Q: How does a nanobody grip a surface of greasy side chains and prolines, interspersed with exposed backbone and charges? The target is a DUF6916 domain-containing protein from an unclassified Brevundimonas.

Target: MSVESPPMLLQAYHFTPFAGRQWLVDTQPKAITIQLDEVENLRGGMPGGRDPFVLIFSTPWDTLLVEGHYLMRPGQDAEAVSIHLIPTQTAPGPRRKYHAVFN

Starting nanobody: EVQLVESGGGLVQPGGSLRLSCTTSTSISSLDFMGWYRQAPGKQRELVASITSGGNTNYADSMKGRFTISRDNARNTVFLEMNNLTTEDTAVYYCNAIRFRGSGHVYDYWGQGTQVTVSS

The two are predicted to dock like this:
């Protein structure tokens, strides 16, 4: 008799298929697009907890998201995921970068 | 409860073709993502191809041009057409599906896997 597994914490591999793809961010007055550039695994983490990872997102330079929690979708029809975006300003370039840390 | 059942694996000669199928127990349009992963002995599981509920496809760079993912919503089935196979394609191929669930969580479903062996 099959018993459905409970939902699990998000893991890095759940995002890997979306690397290089645009996501929608539920902003007002209308959604904007953001690109998932990279999924980076980190070493460390609590025993029995999630292996930590970072998502690296980017927007065109003329689009700026302040630090905050955003409802984001990997496609218009997908379920939203709440992601804490932290802007980073590591170097001049054509795109603005943001990190989302998952511990 | 969502169950995924793979079929279509087997032994094939280099240069040959196989078609893998993954049938789900639920409507595939209700899943945010379905995909094929593979794992060769001693290696990490790697993405081969994926397809979203909206029909967008993605392929690992090494599979581009040789593999095609597609779906049949009426039969709740996702296919992986594999052409021009080489010994480096030998692996267990797994079907995967996910459905995001609010903040911080996901339903994550895997099949039992189907062996693909490419050998002369």
């Amino acid at each position: 008799m099959s018993v459905e597994s409970p939902p699990m914490l998000l893991q890095a591999y759940h995002f890997t298929p979306f690397a290089g793809r645009q996501w929608l961010v539920d902003t007002q007055p209308k959604a904007i697009t953001i690109q998932l550039d990279e999924v980076e695994n980190l070493r460390g983490g609590m025993p029995g907890g999630r292996d930590p990872f970072v998502l690296i997102f980017s927007t065109p330079w003329d689009t700026l998201l302040v630090e905050g929690h955003y409802l984001m979708r990997p496609g218009q029809d997908a379920e939203a995921v709440s992601i804490h975006l932290i802007p980073t300003q590591t170097a001049p370039g054509p795109r603005r970068k943001y990190h989302a840390v998952f511990n | 409860e969502v169950q995924l059942v793979e079929s279509g694996g087997g032994l094939v000669q280099p240069g040959g073709s196989l078609r893998l199928s993954c049938t789900t127990s639920t409507s595939i349009s209700s899943l945010d993502f379905m995909g094929w992963y593979r794992q060769a002995p001693g290696k990490q599981r790697e993405l081969v191809a994926s397809i979203t509920s909206g029909g967008n496809t993605n392929y690992a760079d090494s599979m581009k041009g040789r593999f095609t993912i597609s779906r049949d919503n009426a039969r709740n089935t996702v296919f992986l057409e594999m052409n021009n196979l080489t010994t480096e394609d030998t692996a267990v191929y797994y079907c995967n599906a996910i459905r995001f669930r609010g903040s911080g969580h996901v339903y994550d479903y895997w099949g039992q896997g189907t062996q693909v062996t490419v050998s002369s």

A: It must bury the nonpolar patches while giving polar groups hydrogen-bond partners. Every structure here, and every gain, loss or tie, is a computed estimate, not a measurement. Numbering runs sequentially along each chain. Substitutions are always in the nanobody and are judged against the working design, the best so far.

Q: The first mutant is D to W at position 108 in CDR3, where aspartate packs on target M8 and Y13 and hydrogen-bonds to Y13 and H14. True or false: predicted binding weakens.

A: True, greatly. No credible docked arrangement emerges. This starting interface may depend on those hydrogen bonds, or lack room for tryptophan.

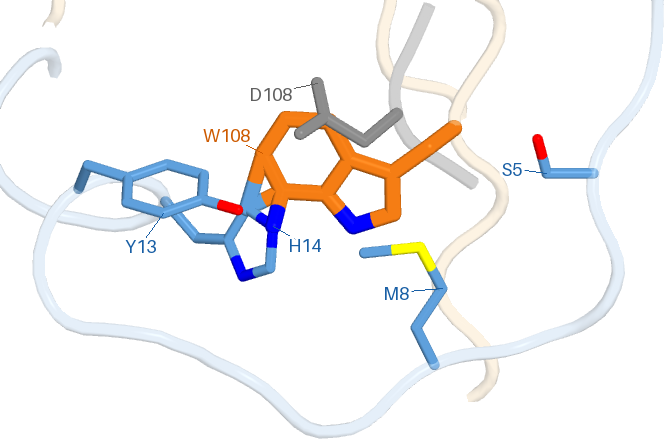
D to W at position 108 near target M8, Y13 and H14, with the old side chain gray, the new orange and the target blue. These views use one predicted model apiece and draw its polar contacts as dashes; some don't hold up in repeat predictions, and the text doesn't count them.

Q: Next come D to Y at position 32 and F to I at position 100. D32, in CDR1, hydrogen-bonds to target E79's backbone; F100, in CDR3, contacts target L10, F18, P74 and V81. The predicted effect?

A: Negative, strongly. The complex cannot be modelled reliably. Isoleucine may underfill that hydrophobic pocket, but either substitution could be responsible.

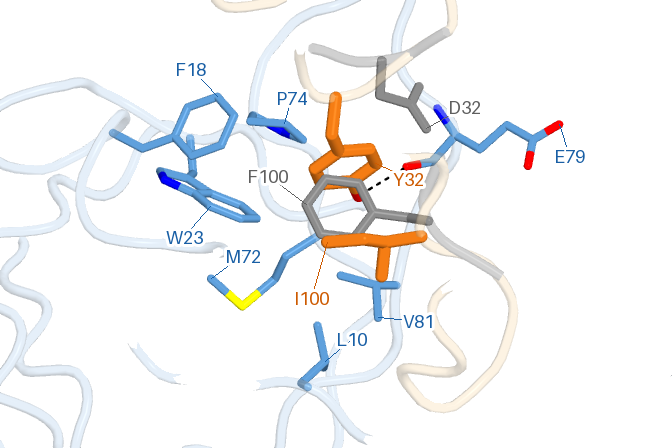
D to Y at position 32 and F to I at position 100, near target L10, F18 and E79.

Q: Does F to H at position 100, with F to S at position 33, improve or spoil binding? CDR1's F33 rests on target P17 and F18.

A: It spoils predicted binding badly, again leaving no dependable structure. Both substitutions put polar groups against nonpolar surface, a plausible cost.

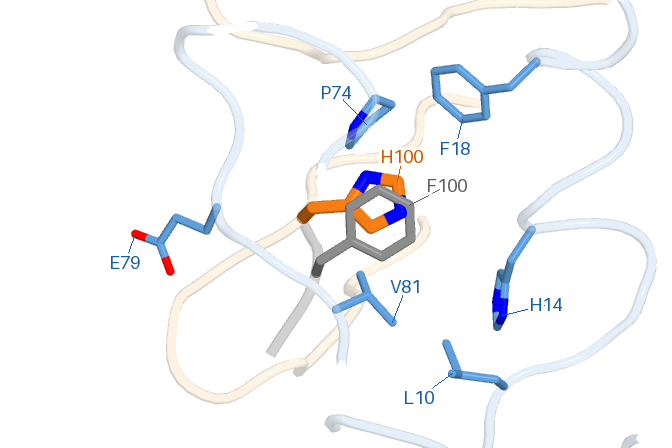
F to H at position 100, near target L10, F18 and V81.

Q: Take F to A at position 33 with N to Q at position 56, a CDR2 residue grazing target R21. True or false: this mutant binds less tightly.

A: False; it is predicted to bind far more tightly and becomes the working design. A33 still touches P17 and F18, Q56 packs on R21, and the nanobody's S50 and T52 reach P17. Less bulk may let CDR2 approach, though the substitutions' contributions aren't separated.

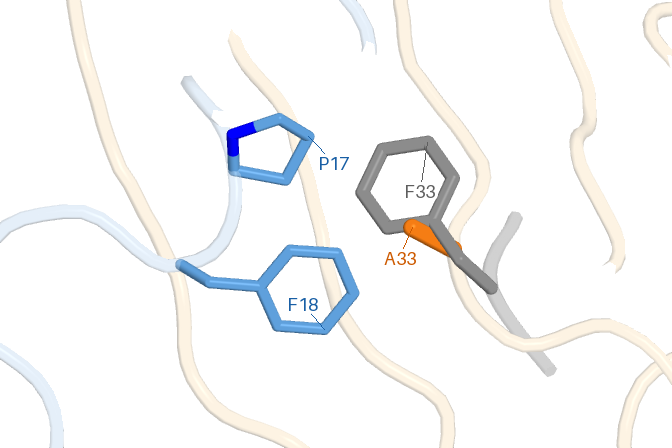
F to A at position 33, beside target P17 and F18.

Q: What does A to L at position 33, against that same P17 and F18, do?

A: The predicted effect is negative. Leucine keeps both contacts, but the nanobody's T52, Q56 and N58 lose contacts, suggesting that bulk here holds CDR2 away.

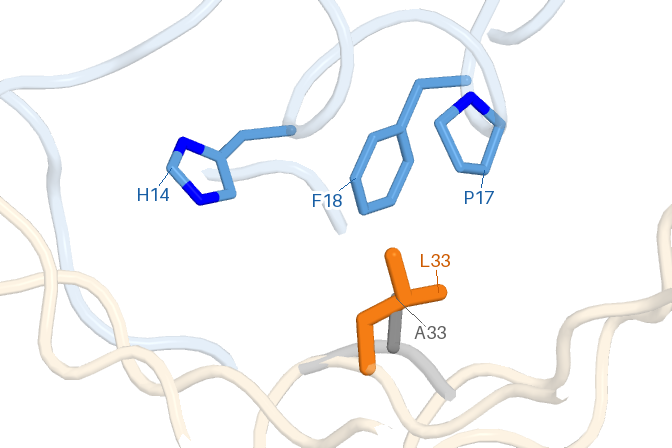
A to L at position 33, near target H14, P17 and F18.

Q: Does A to I at position 33, plus D to F at position 32, help or hurt? D32 now only brushes target F18 and A78.

A: It hurts predicted binding severely, with no trustworthy placement. Enlarging these neighbours together may crowd the target's helical surface.

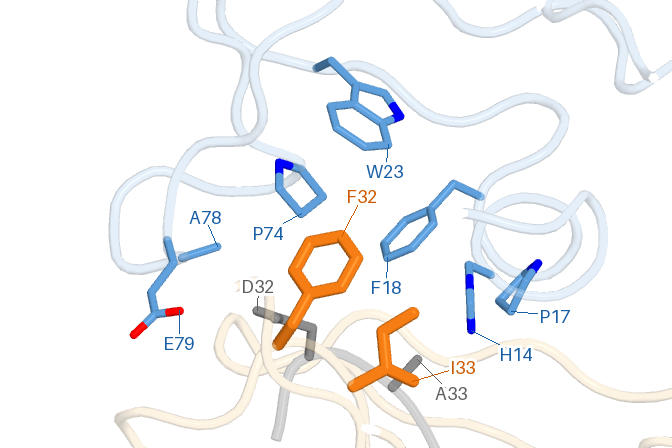
D to F at position 32 and A to I at position 33, near target P17, F18 and A78.

Q: CDR3's R101 lies against target P7. True or false: R to N at position 101 loosens binding.

A: False; predicted binding is roughly equal, so arginine stays. Asparagine scarcely reaches P7, which suggests that this contact matters little.

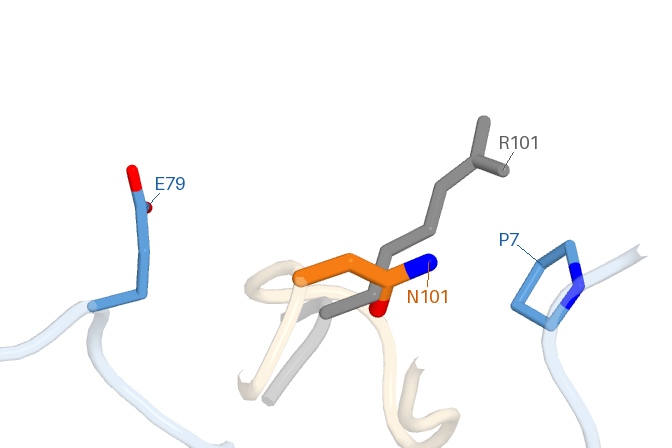
R to N at position 101, near target P7 and E79.

Q: What about R to W at position 101 with D to L at position 108? D108 currently touches target M8, Y13 and H14, hydrogen-bonding to Y13.

A: Strongly negative, by prediction. Both new residues keep the old packing partners, but the hydrogen bond goes, as does nanobody W110's contact with Y13. Those losses may matter, though neither substitution is isolated.

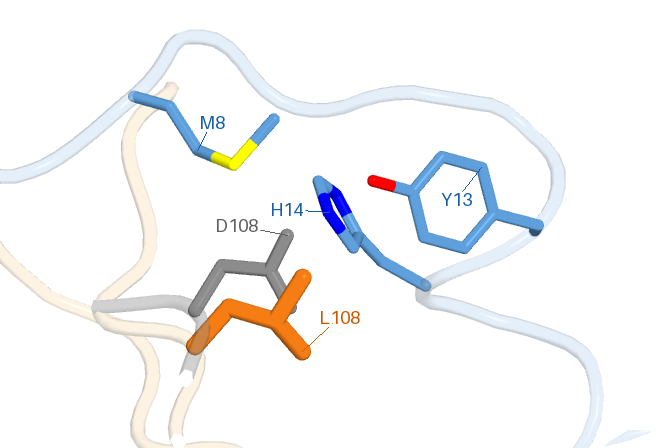
D to L at position 108, beside target M8, Y13 and H14.

Q: In CDR3, G104 pairs backbone to backbone with target L10, and Y107 covers target P6 and P7. Do G to I at position 104 and Y to N at position 107 improve or spoil binding?

A: They spoil it in the prediction. I104 keeps the backbone bond and adds target L9, while N107 only skims target E4 and P7. Aromatic rings sit well on prolines, so losing tyrosine is the likelier cost.

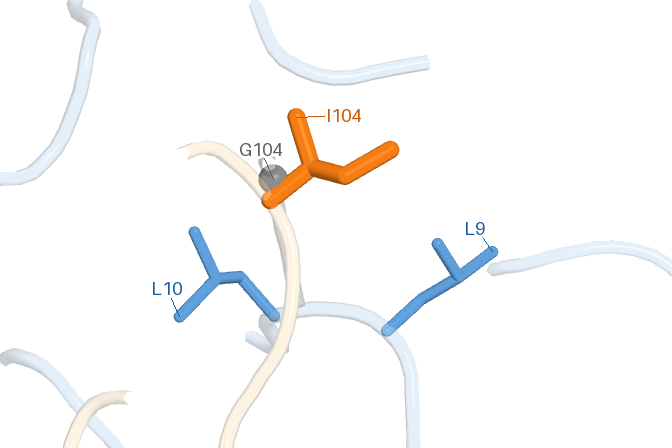
G to I at position 104, beside target L9 and L10.

Q: Now A to F at position 33, by target P17 and F18, with H to Q at position 105, where CDR3 touches target P7, M8 and L9. True or false: binding weakens.

A: True, and the predicted drop is large. Q105 loses L9. F33 keeps its partners but, as with leucine, nanobody T52 leaves P17. Both substitutions may contribute.

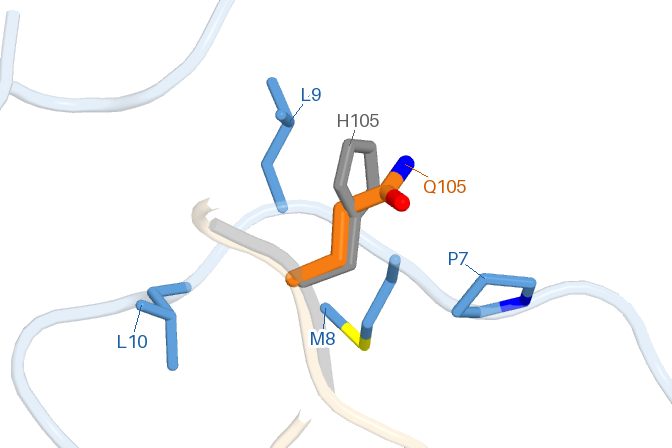
H to Q at position 105, near target P7, M8 and L9.

Q: CDR1's S29 has no steady contact, and D108 still sits on target M8, Y13 and H14. What is the effect of S to I at position 29 with D to W at position 108?

A: Positive, as predicted, making this the working design. I29 reaches target D77, and W108 packs on aspartate's former partners, a surface suited to a broad ring. Tryptophan alone fared badly in the starting nanobody, so its value apparently depends on the other substitutions.

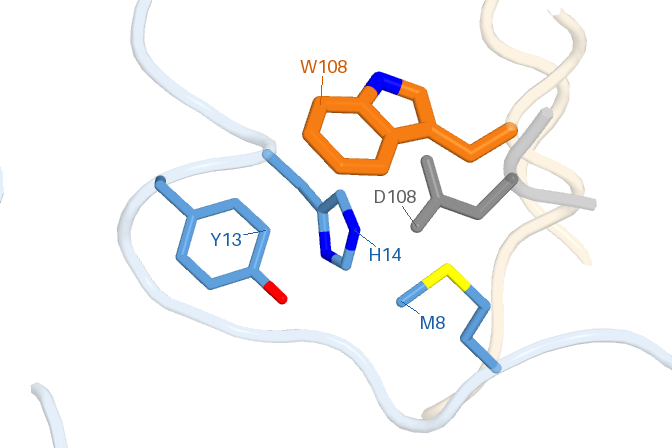
D to W at position 108, beside target M8, Y13 and H14.

Q: Q56 now touches target R21 and Q22, hydrogen-bonding to Q22's backbone; G104's backbone bonds to target L10 and R50. Do Q to I at position 56 and G to F at position 104 help or hurt?

A: They sharply hurt predicted binding. I56 keeps only R21, F104 only L10, and CDR1 loses contacts. Isoleucine's side chain cannot hydrogen-bond, which may explain part of it.

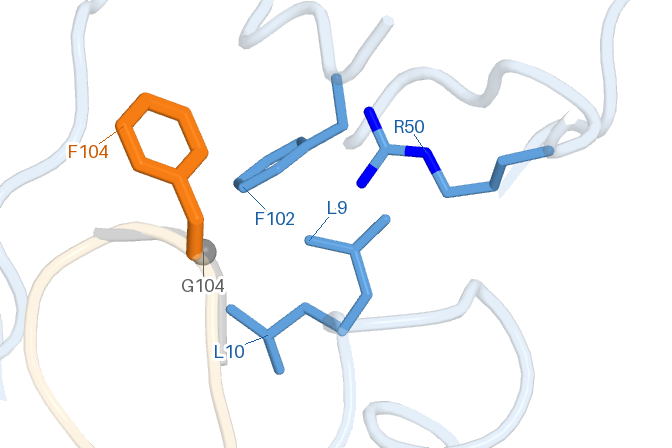
G to F at position 104, near target L9, L10 and R50.

Q: Consider G to E at position 104 with V to G at position 106. CDR3's V106 pairs with target M8's backbone and packs on M8, L10 and H14. True or false: binding loosens.

A: True; it is predicted to be far weaker. The backbone bonds to M8 and L10 survive, but the R50 bond and valine's packing vanish. Glycine probably leaves a cavity, though glutamate may share the blame.

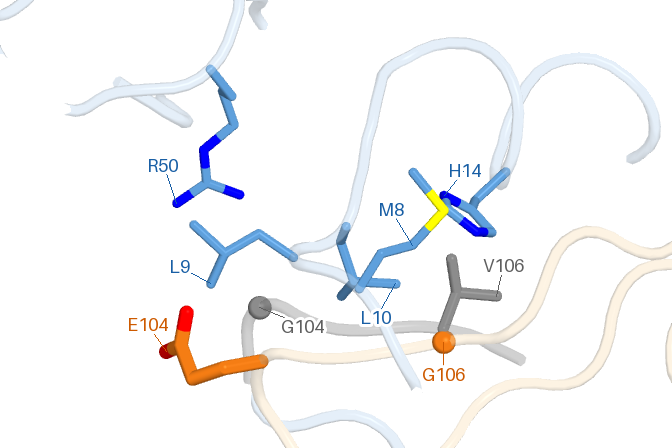
G to E at position 104 and V to G at position 106, near target M8, L10 and H14.

Q: D32 now packs on target F18 and P74, and W108 on M8, Y13 and H14. What do D to S at position 32 and W to D at position 108 do?

A: Negative is the prediction. S32 hardly meets F18. D108 hydrogen-bonds to Y13 and H14, yet nanobody I29, S53 and G54 lose contacts. That fits tryptophan being useful here, without proving it.

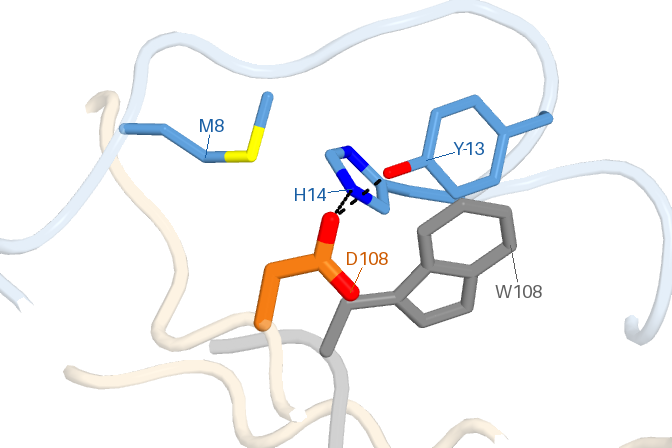
W to D at position 108, beside target M8, Y13 and H14.

Q: Does D to G at position 32 alone, at that same spot on F18 and P74, improve or spoil binding?

A: It improves predicted binding and joins the working design. Glycine barely meets the target, but nanobody I98 gains target H14 and F18 while losing P17, and F100 gains P74. Removing a charge from a greasy surface may let CDR3 settle in.

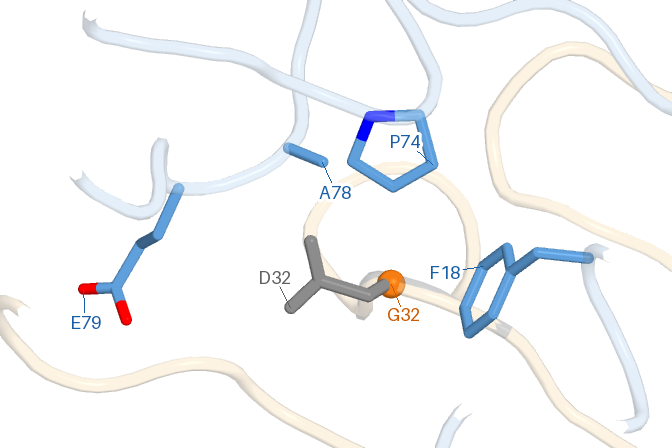
D to G at position 32, near target F18, P74 and A78.

Q: I29 touches target D77, and CDR2's S50 touches target P17. True or false: I to H at position 29 with S to F at position 50 weakens binding.

A: True, by prediction. Both keep their partners, but nanobody N58 loses its packing and hydrogen bond with target R21. The added bulk at position 50 may displace it.

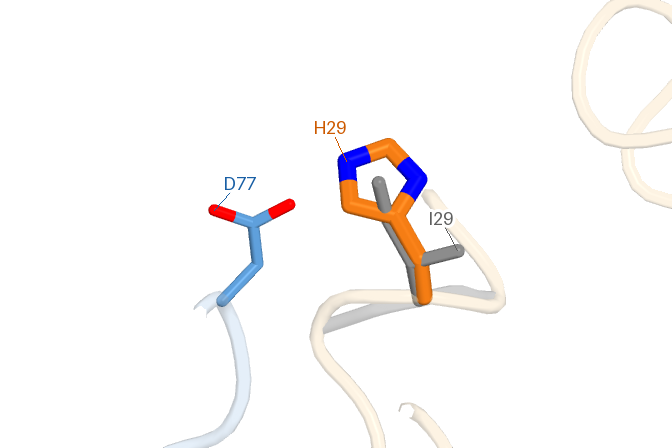
I to H at position 29, beside target D77.

Q: And the effect of G to L at position 104, whose backbone pairs with target L10?

A: Neutral in the prediction, so glycine stays. The backbone bond persists, as with every substitution here, and leucine adds no contact. Its side chain seems to matter little.

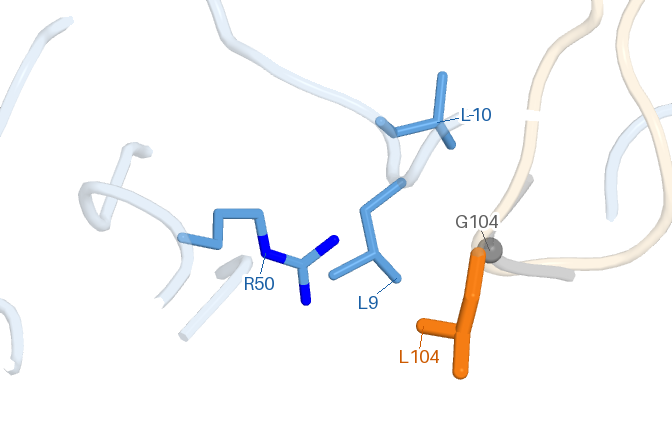
G to L at position 104, near target L9, L10 and R50.

Q: Which design comes out best overall?

A: The one carrying I29, G32, A33, Q56 and W108. It is predicted to bind far better than the start, with a confidently modelled interface.

Final nanobody: EVQLVESGGGLVQPGGSLRLSCTTSTSIISLGAMGWYRQAPGKQRELVASITSGGQTNYADSMKGRFTISRDNARNTVFLEMNNLTTEDTAVYYCNAIRFRGSGHVYWYWGQGTQVTVSS

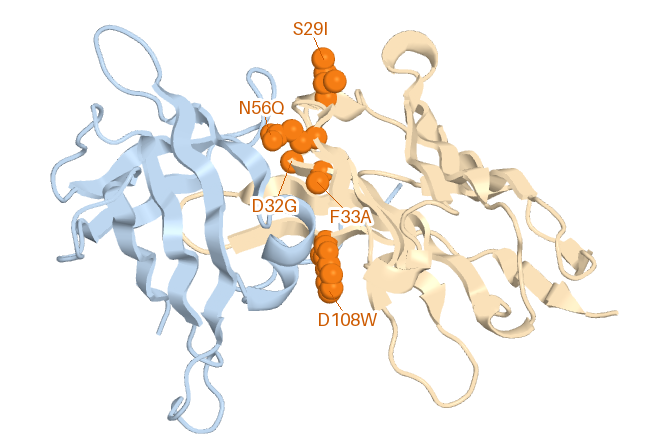
The final complex, with the target pale blue, the nanobody pale orange and side chains that differ from the start as orange spheres.

Q: What does this target want from a binder?

A: The predictions favor a CDR3 that pairs its backbone with target M8 and L10 and covers the nearby nonpolar surface. That means F100 in the pocket around target L10, F18 and V81, V106 against L10 and H14, and rings at 105 and 107 along the proline-rich stretch. W108 suits target M8, Y13 and H14, but only in the later designs, alongside I29.

They also favor tiny residues at 32 and 33 beside target P17 and F18, and polar Q56 and N58 for hydrogen bonds around target R21 and Q22. Positions 101 and 104 tolerate some change. Avoid bulk at 32, 33 and probably 50, and avoid shrinking 100, 106 or 107, remembering that most of these warnings come from paired substitutions.